# A nanobody against bacterial ribonuclease P protein, one side chain at a time

Target, the protein component of bacterial ribonuclease P: MKKNGLPKNLIAKNQSNISNLFINGHRLISQSFDLLYLPDQPKLTVLFAASKHFKTHVKKNEAKRLLRELFRKNKTSIPRNLSIALIAKKQIKKQKFTRLENEFTEMVFSAFR

Starting nanobody: QVQLQESGGGTVQPGGSLKLSCSAAPEIADSVNIMGWFRQAPGQEREFVAGIVLAIGLTYYADSVKGRFTISRDNAMNAVYLQMNSVKAEDTAVYYCAAKPTYLLSRKAEAYDYWGQGTQVTVSS

The site combined a target helix carrying Ile18, Ser19, Phe22 and Ile23, strands carrying Arg27, Leu36 and Ile87, and a loop around Lys52. The nanobody met it with its three binding loops, CDR1, CDR2 and CDR3. Numbering runs sequentially along each chain and follows no antibody scheme.

Every structure and binding outcome here came from computation, not experiment. Each trial made an edit to the parent, meaning the best design so far.

## CDR1 beside the target loop

The first trial, Val32Ile, changed a CDR1 residue that only grazed the target's Lys52. Predicted binding stayed about level, and the parent was kept. Isoleucine also just brushed Lys52, so its extra carbon apparently found little to do.

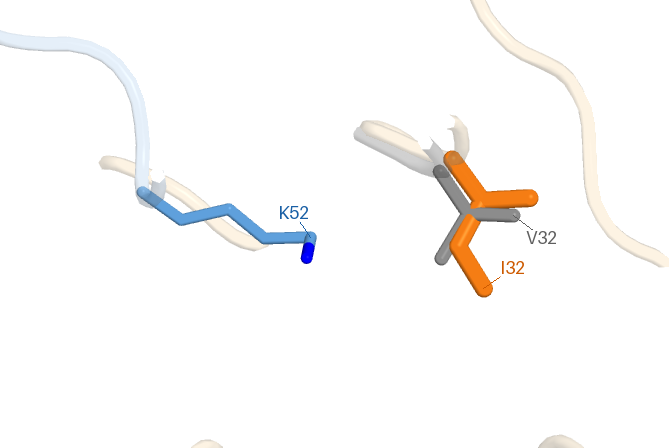
Val32Ile beside target Lys52, with the old side chain gray, the new one orange and the target residue blue. Throughout, dashed lines are the polar contacts of just the one model drawn; the discussion ignores those that don't recur across predictions.

## The leucines of CDR2 and CDR3

Leu104Thr replaced a CDR3 leucine lying against target Phe22, Gly25 and Leu36. With this edit, the binder formed a weaker modelled interaction than the parent. Threonine reached only Phe22, probably being too short and polar to cover the patch.

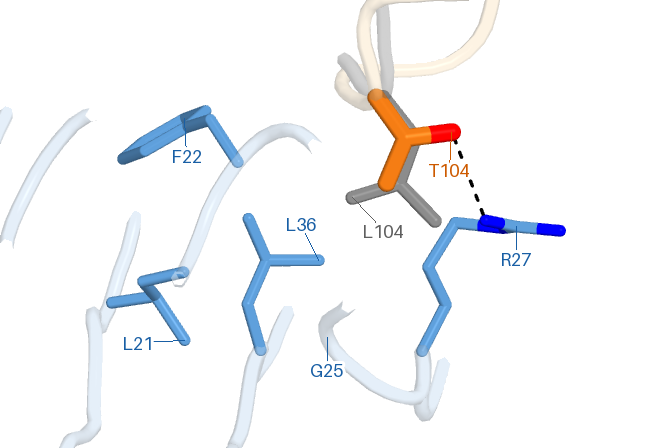
Leu104Thr with target Phe22, Gly25 and Leu36.

In CDR2, Leu58Ser changed a residue resting on Ile18, Ser19 and Phe22 of the target helix. When serine went in, predicted affinity fell sharply. The complex could not be modelled with confidence, so the new contacts are unknown, though lost hydrophobic packing is a plausible cause.

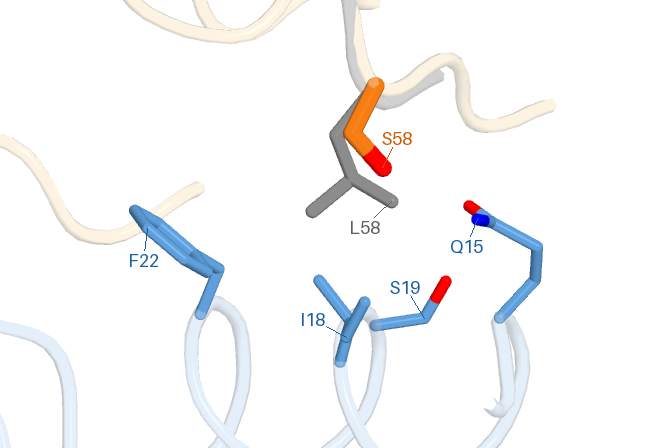
Leu58Ser with target Ile18, Ser19 and Phe22.

Leu54Arg swapped the CDR2 leucine that leaned on target Lys52. Computed binding went down. Arginine still touched Lys52, and binder Asp30 gained a salt bridge to target Lys55, but binder Ala29 lost its backbone hydrogen bond to Lys52. The longer, positively charged side chain may have fitted awkwardly beside the lysine.

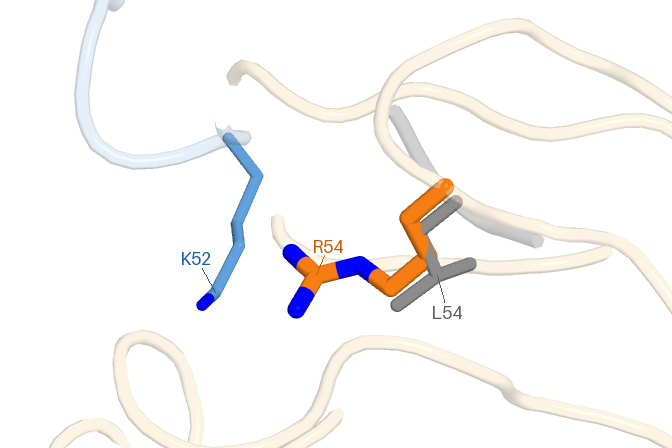
Leu54Arg beside target Lys52.

## Along the target helix and across to Arg27

Tyr60Phe removed the hydroxyl from a CDR2 ring that touched target Ile23. The predicted interaction was stronger than the parent's, and this design became the new parent. Phenylalanine contacted both Ser19 and Ile23 on the target, although binder Leu105 lost touch with Ile23. The less polar ring may have settled more easily against the helix.

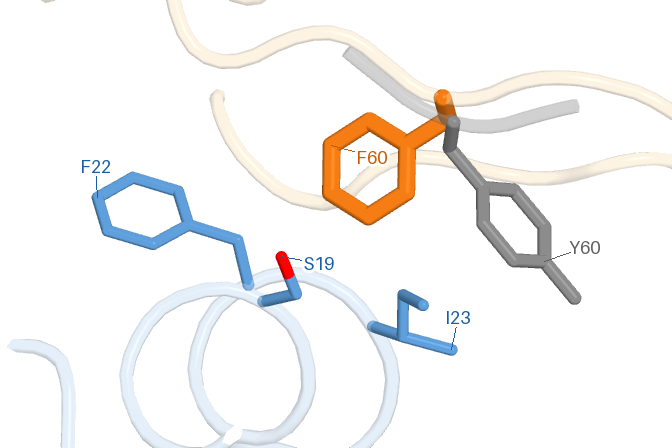
Tyr60Phe with target Ser19, Phe22 and Ile23.

Thr102Asp altered a CDR3 threonine that, in this parent, scarcely reached target Arg27. With aspartate in place, predicted affinity rose substantially, and the edit was carried forward. Asp102 formed a salt bridge with Arg27. Turning a marginal contact into a pairing of opposite charges likely explains the gain.

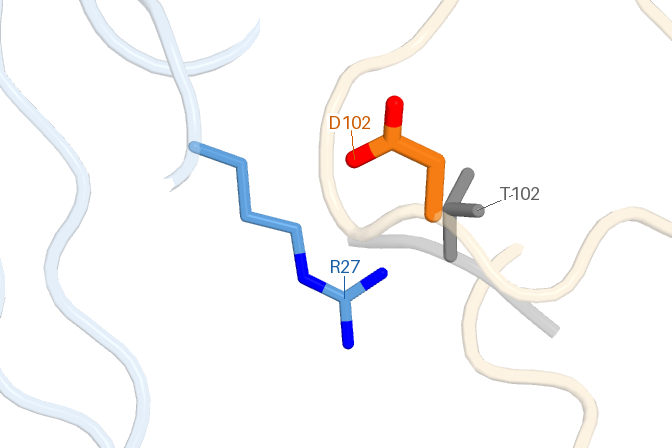
Thr102Asp beside target Arg27.

Leu105His changed a CDR3 residue whose backbone was hydrogen-bonded to the backbone of target Phe22. Modelled binding went up, so this edit joined the parent too. Histidine kept that bond and added contact with target Ile23, while binder Leu58 and Tyr103 picked up target Ser19 and Phe22, respectively. The benefit may have come from a closer fit along the helix as a whole.

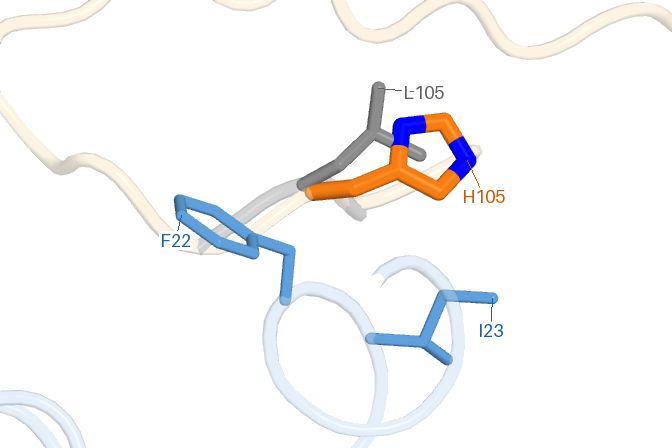
Leu105His with target Phe22 and Ile23.

## The surface around target Phe22

Leu104Arg replaced the leucine that now spanned target Phe22, Gly25, His26 and Leu36. Carrying it, the binder was predicted to interact far more weakly than the parent. Arginine hydrogen-bonded to the Gly25 backbone and kept Leu36 but left Phe22 and His26, and binder Tyr103 lost its contact with Leu36. The polar bond seemingly could not repay the lost packing.

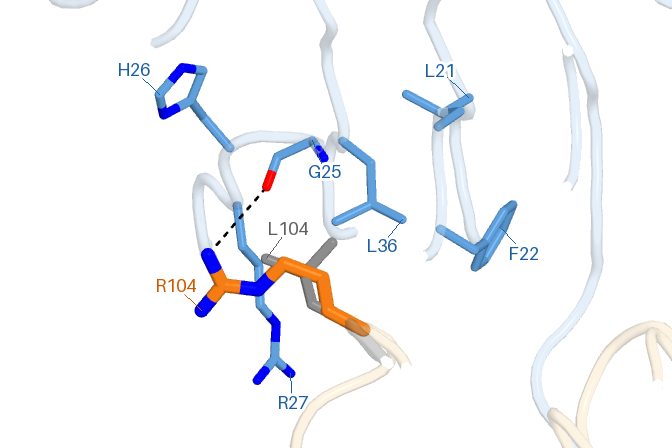
Leu104Arg with target Phe22, Gly25, His26 and Leu36.

Ile56Val trimmed a carbon from a CDR2 side chain that sat against target Phe22. Predicted affinity fell. Valine still met Phe22, while binder Leu104 lost contact with target His26. The smaller residue perhaps filled the space less completely.

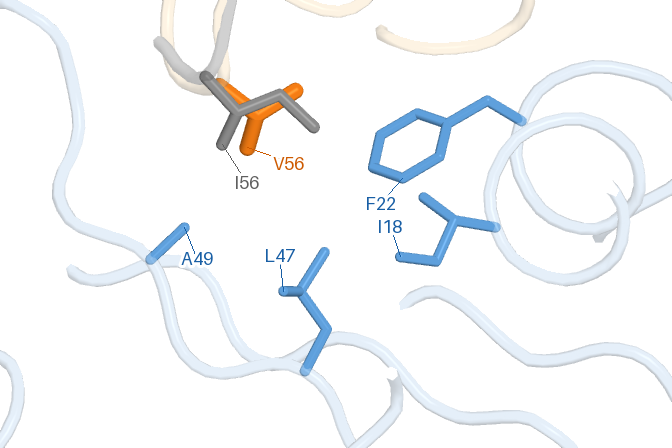
Ile56Val with target Ile18, Phe22, Leu47 and Ala49.

Leu58Phe put a ring where leucine touched target Ile18, Ser19 and Phe22. Binding went down in the model. Phenylalanine kept Ile18 and Ser19 but traded Phe22 for target Gln15. Together with the serine result, this suggests the position needed leucine's shape as well as its hydrophobicity.

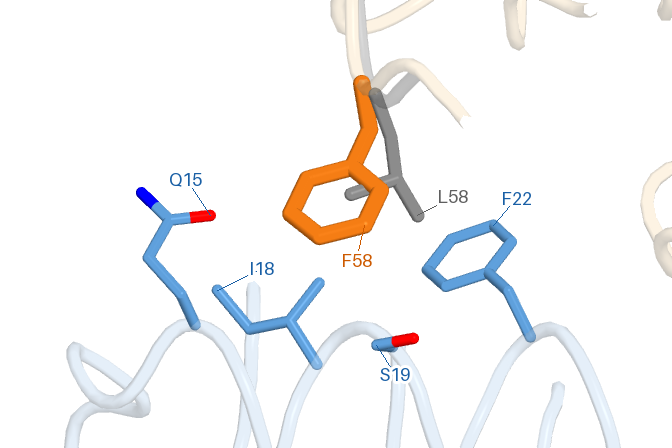
Leu58Phe with target Gln15, Ile18, Ser19 and Phe22.

## CDR2 between the target's loop and helix

Leu54Phe made the residue lying against target Lys52 aromatic. The computed interaction was weaker than the parent's. The ring kept Lys52 and binder Ile56 gained target Leu47, but binder Ala55, Asn75 and Tyr103 lost target Ser51, Lys52 and Asp34, respectively. Since phenylalanine is neutral, size or shape may be the problem it shared with arginine.

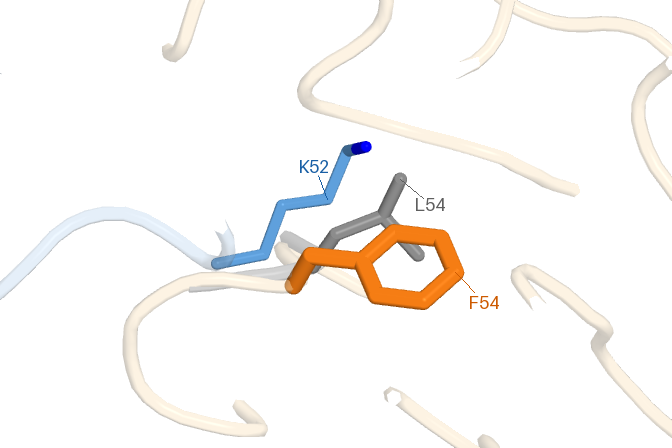
Leu54Phe beside target Lys52.

Next door, Ala55Tyr enlarged a small residue that touched target Ser51. When tyrosine went in, predicted affinity dropped steeply. It contacted target Ala49 and Ile87 instead, and binder Asp30, Asn75 and Tyr103 lost packing against target His53, Lys52 and Phe22, respectively. Making room for the ring probably displaced other parts of the binder.

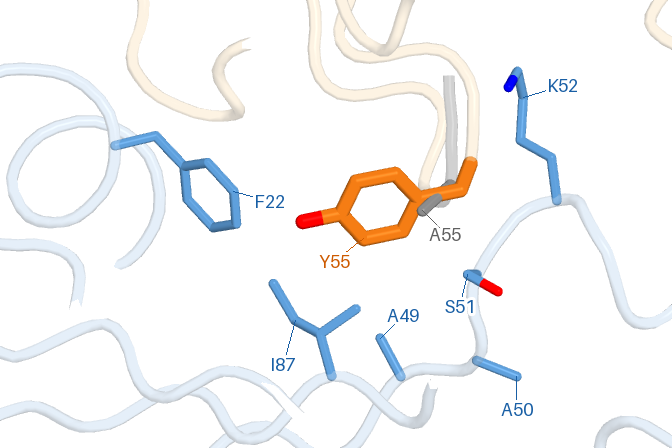
Ala55Tyr with target Ala49, Ser51 and Ile87.

Val53Pro changed a CDR2 valine in contact with target Phe22. Modelled binding went down a long way. Proline only skimmed Phe22, and binder Ala55 lost target Ser51. Binder Asp30 exchanged its packing and backbone hydrogen bond with target His53 for a different hydrogen bond to that residue. Proline restricts the backbone and may have reshaped CDR2.

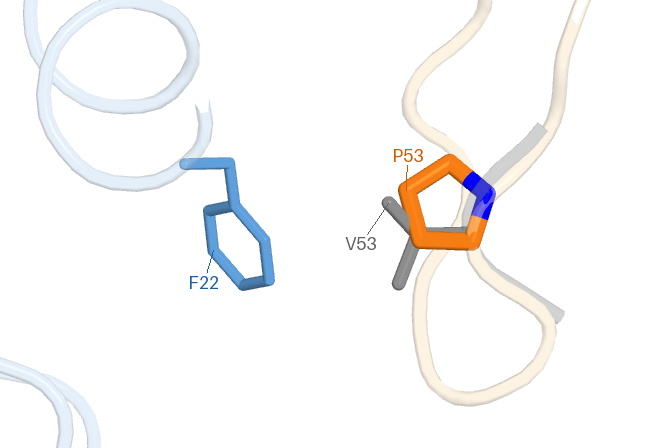
Val53Pro beside target Phe22.

## Contacts with the target's strands and loops

Leu104Thr was tried again on the updated parent, where leucine covered target Phe22, Gly25, His26 and Leu36. This time the predicted interaction was far weaker than the parent's. Threonine touched target Phe22 and Ile23, binder Leu58 and Phe60 both lost target Ser19, and binder Asp102 lost its salt bridge to Arg27. New polar links, from binder Asp30 to target Lys90 and binder Tyr103 to target Asp34, evidently did not compensate. The edit may have cost more here because there was now a salt bridge to lose.

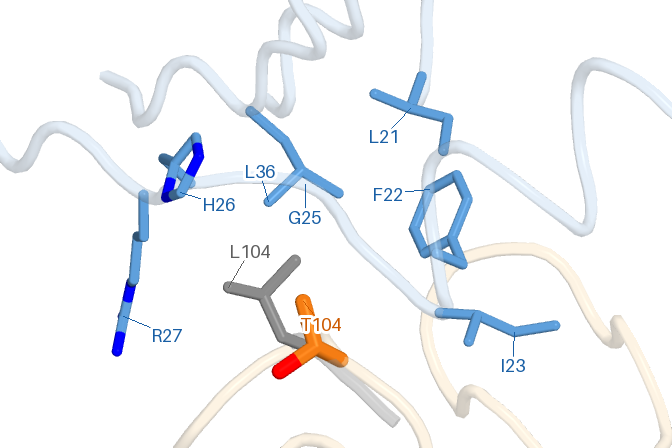
Leu104Thr with target Phe22, Ile23, Arg27 and Leu36.

Asp30Asn neutralized a CDR1 residue that lay against target His53 and made a backbone hydrogen bond to it. Predicted affinity held roughly steady, and the parent stayed. Asparagine kept both contacts and added another hydrogen bond to His53, suggesting that neither the charge nor the extra bond mattered much.

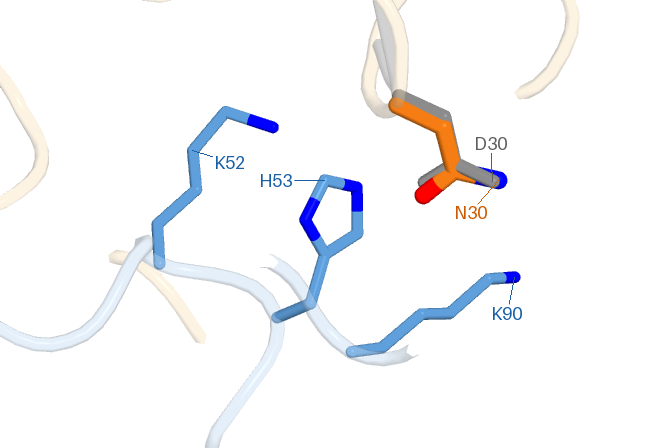
Asp30Asn with target Lys52, His53 and Lys90.

Pro101Asn replaced a CDR3 proline whose backbone hydrogen-bonded to target Arg27. Computed binding essentially stayed put, and the edit was not adopted. Asparagine made its own hydrogen bond to Arg27, while binder Asp30 switched its mode of hydrogen bonding to target His53. These look like even trades.

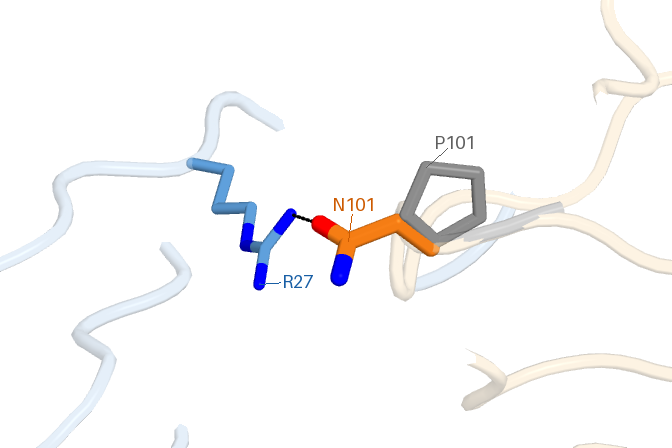
Pro101Asn beside target Arg27.

Tyr103Trp enlarged a CDR3 ring that touched target Phe22, Arg27, Asp34, Leu36 and Ile87. With it, the binder formed a weaker modelled interaction than the parent. Tryptophan kept all those neighbors, reached target Ser51 and hydrogen-bonded to Asp34, so the contacts do not explain the decline.

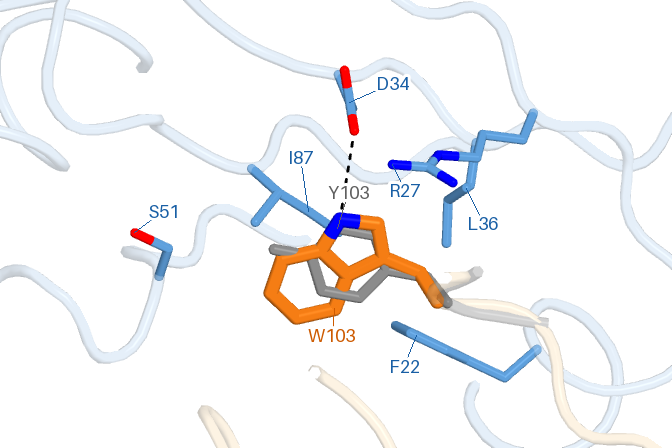
Tyr103Trp with target Phe22, Arg27, Asp34, Leu36, Ser51 and Ile87.

Leu54Trp substituted the leucine beside target Lys52 once more. When tryptophan went in, predicted affinity fell. It still touched Lys52, binder Asn78 gained a hydrogen bond to that lysine, and binder Ile56 reached target Leu47. However, binder Ala55 and Asn75 lost target Ser51 and Lys52, binder Asp30 lost its backbone bond to target His53, and binder Arg73 came near the like-charged target Lys60. Again, extra bulk seems to have unsettled the surrounding fit.

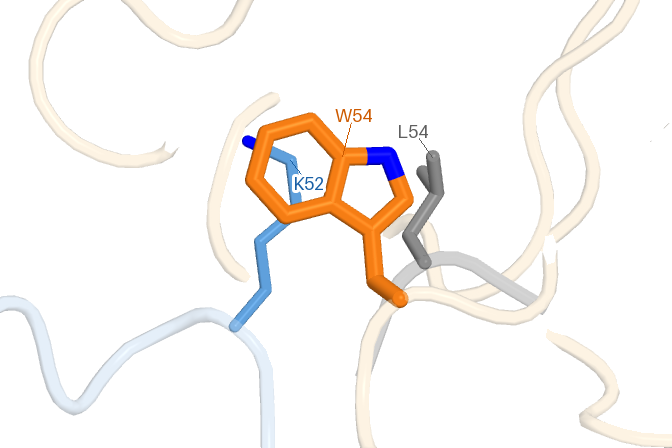
Leu54Trp beside target Lys52.

## The whole interface

The best design was Tyr60Phe+Thr102Asp+Leu105His. It had a confidently modelled interface and was predicted to bind far better than the starting nanobody.

Final sequence: QVQLQESGGGTVQPGGSLKLSCSAAPEIADSVNIMGWFRQAPGQEREFVAGIVLAIGLTFYADSVKGRFTISRDNAMNAVYLQMNSVKAEDTAVYYCAAKPDYLHSRKAEAYDYWGQGTQVTVSS

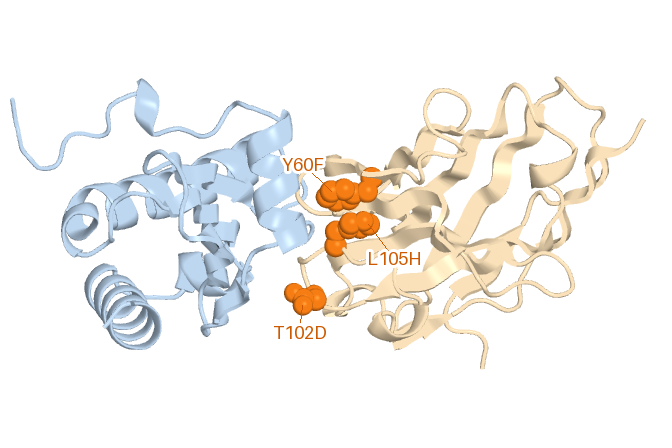
The final complex, with the target pale blue, the binder pale orange and the side chains that differ from the start as orange spheres.

The predictions favor a binder that surrounds target Phe22 and the nearby helix with closely fitted hydrophobic side chains: Val53, Ile56, Leu58 and Leu104, with Tyr103 extending onto the strands. Near target Ile23, they prefer phenylalanine at binder position 60 and histidine at 105. Opposite target Arg27, they strongly favor a negatively charged aspartate at 102. Facing the target loop, leucine at binder position 54 and a small alanine at 55 suited best, while positions 30, 32 and 101 tolerated the substitutions tried.

The same predictions argue against shortening binder residues 56, 58 or 104, making 58 or 104 polar, placing proline at 53, or adding bulk at 54, 55, 58 or 103. On this surface, a new contact was seldom predicted to be worth disturbing the packing already in place.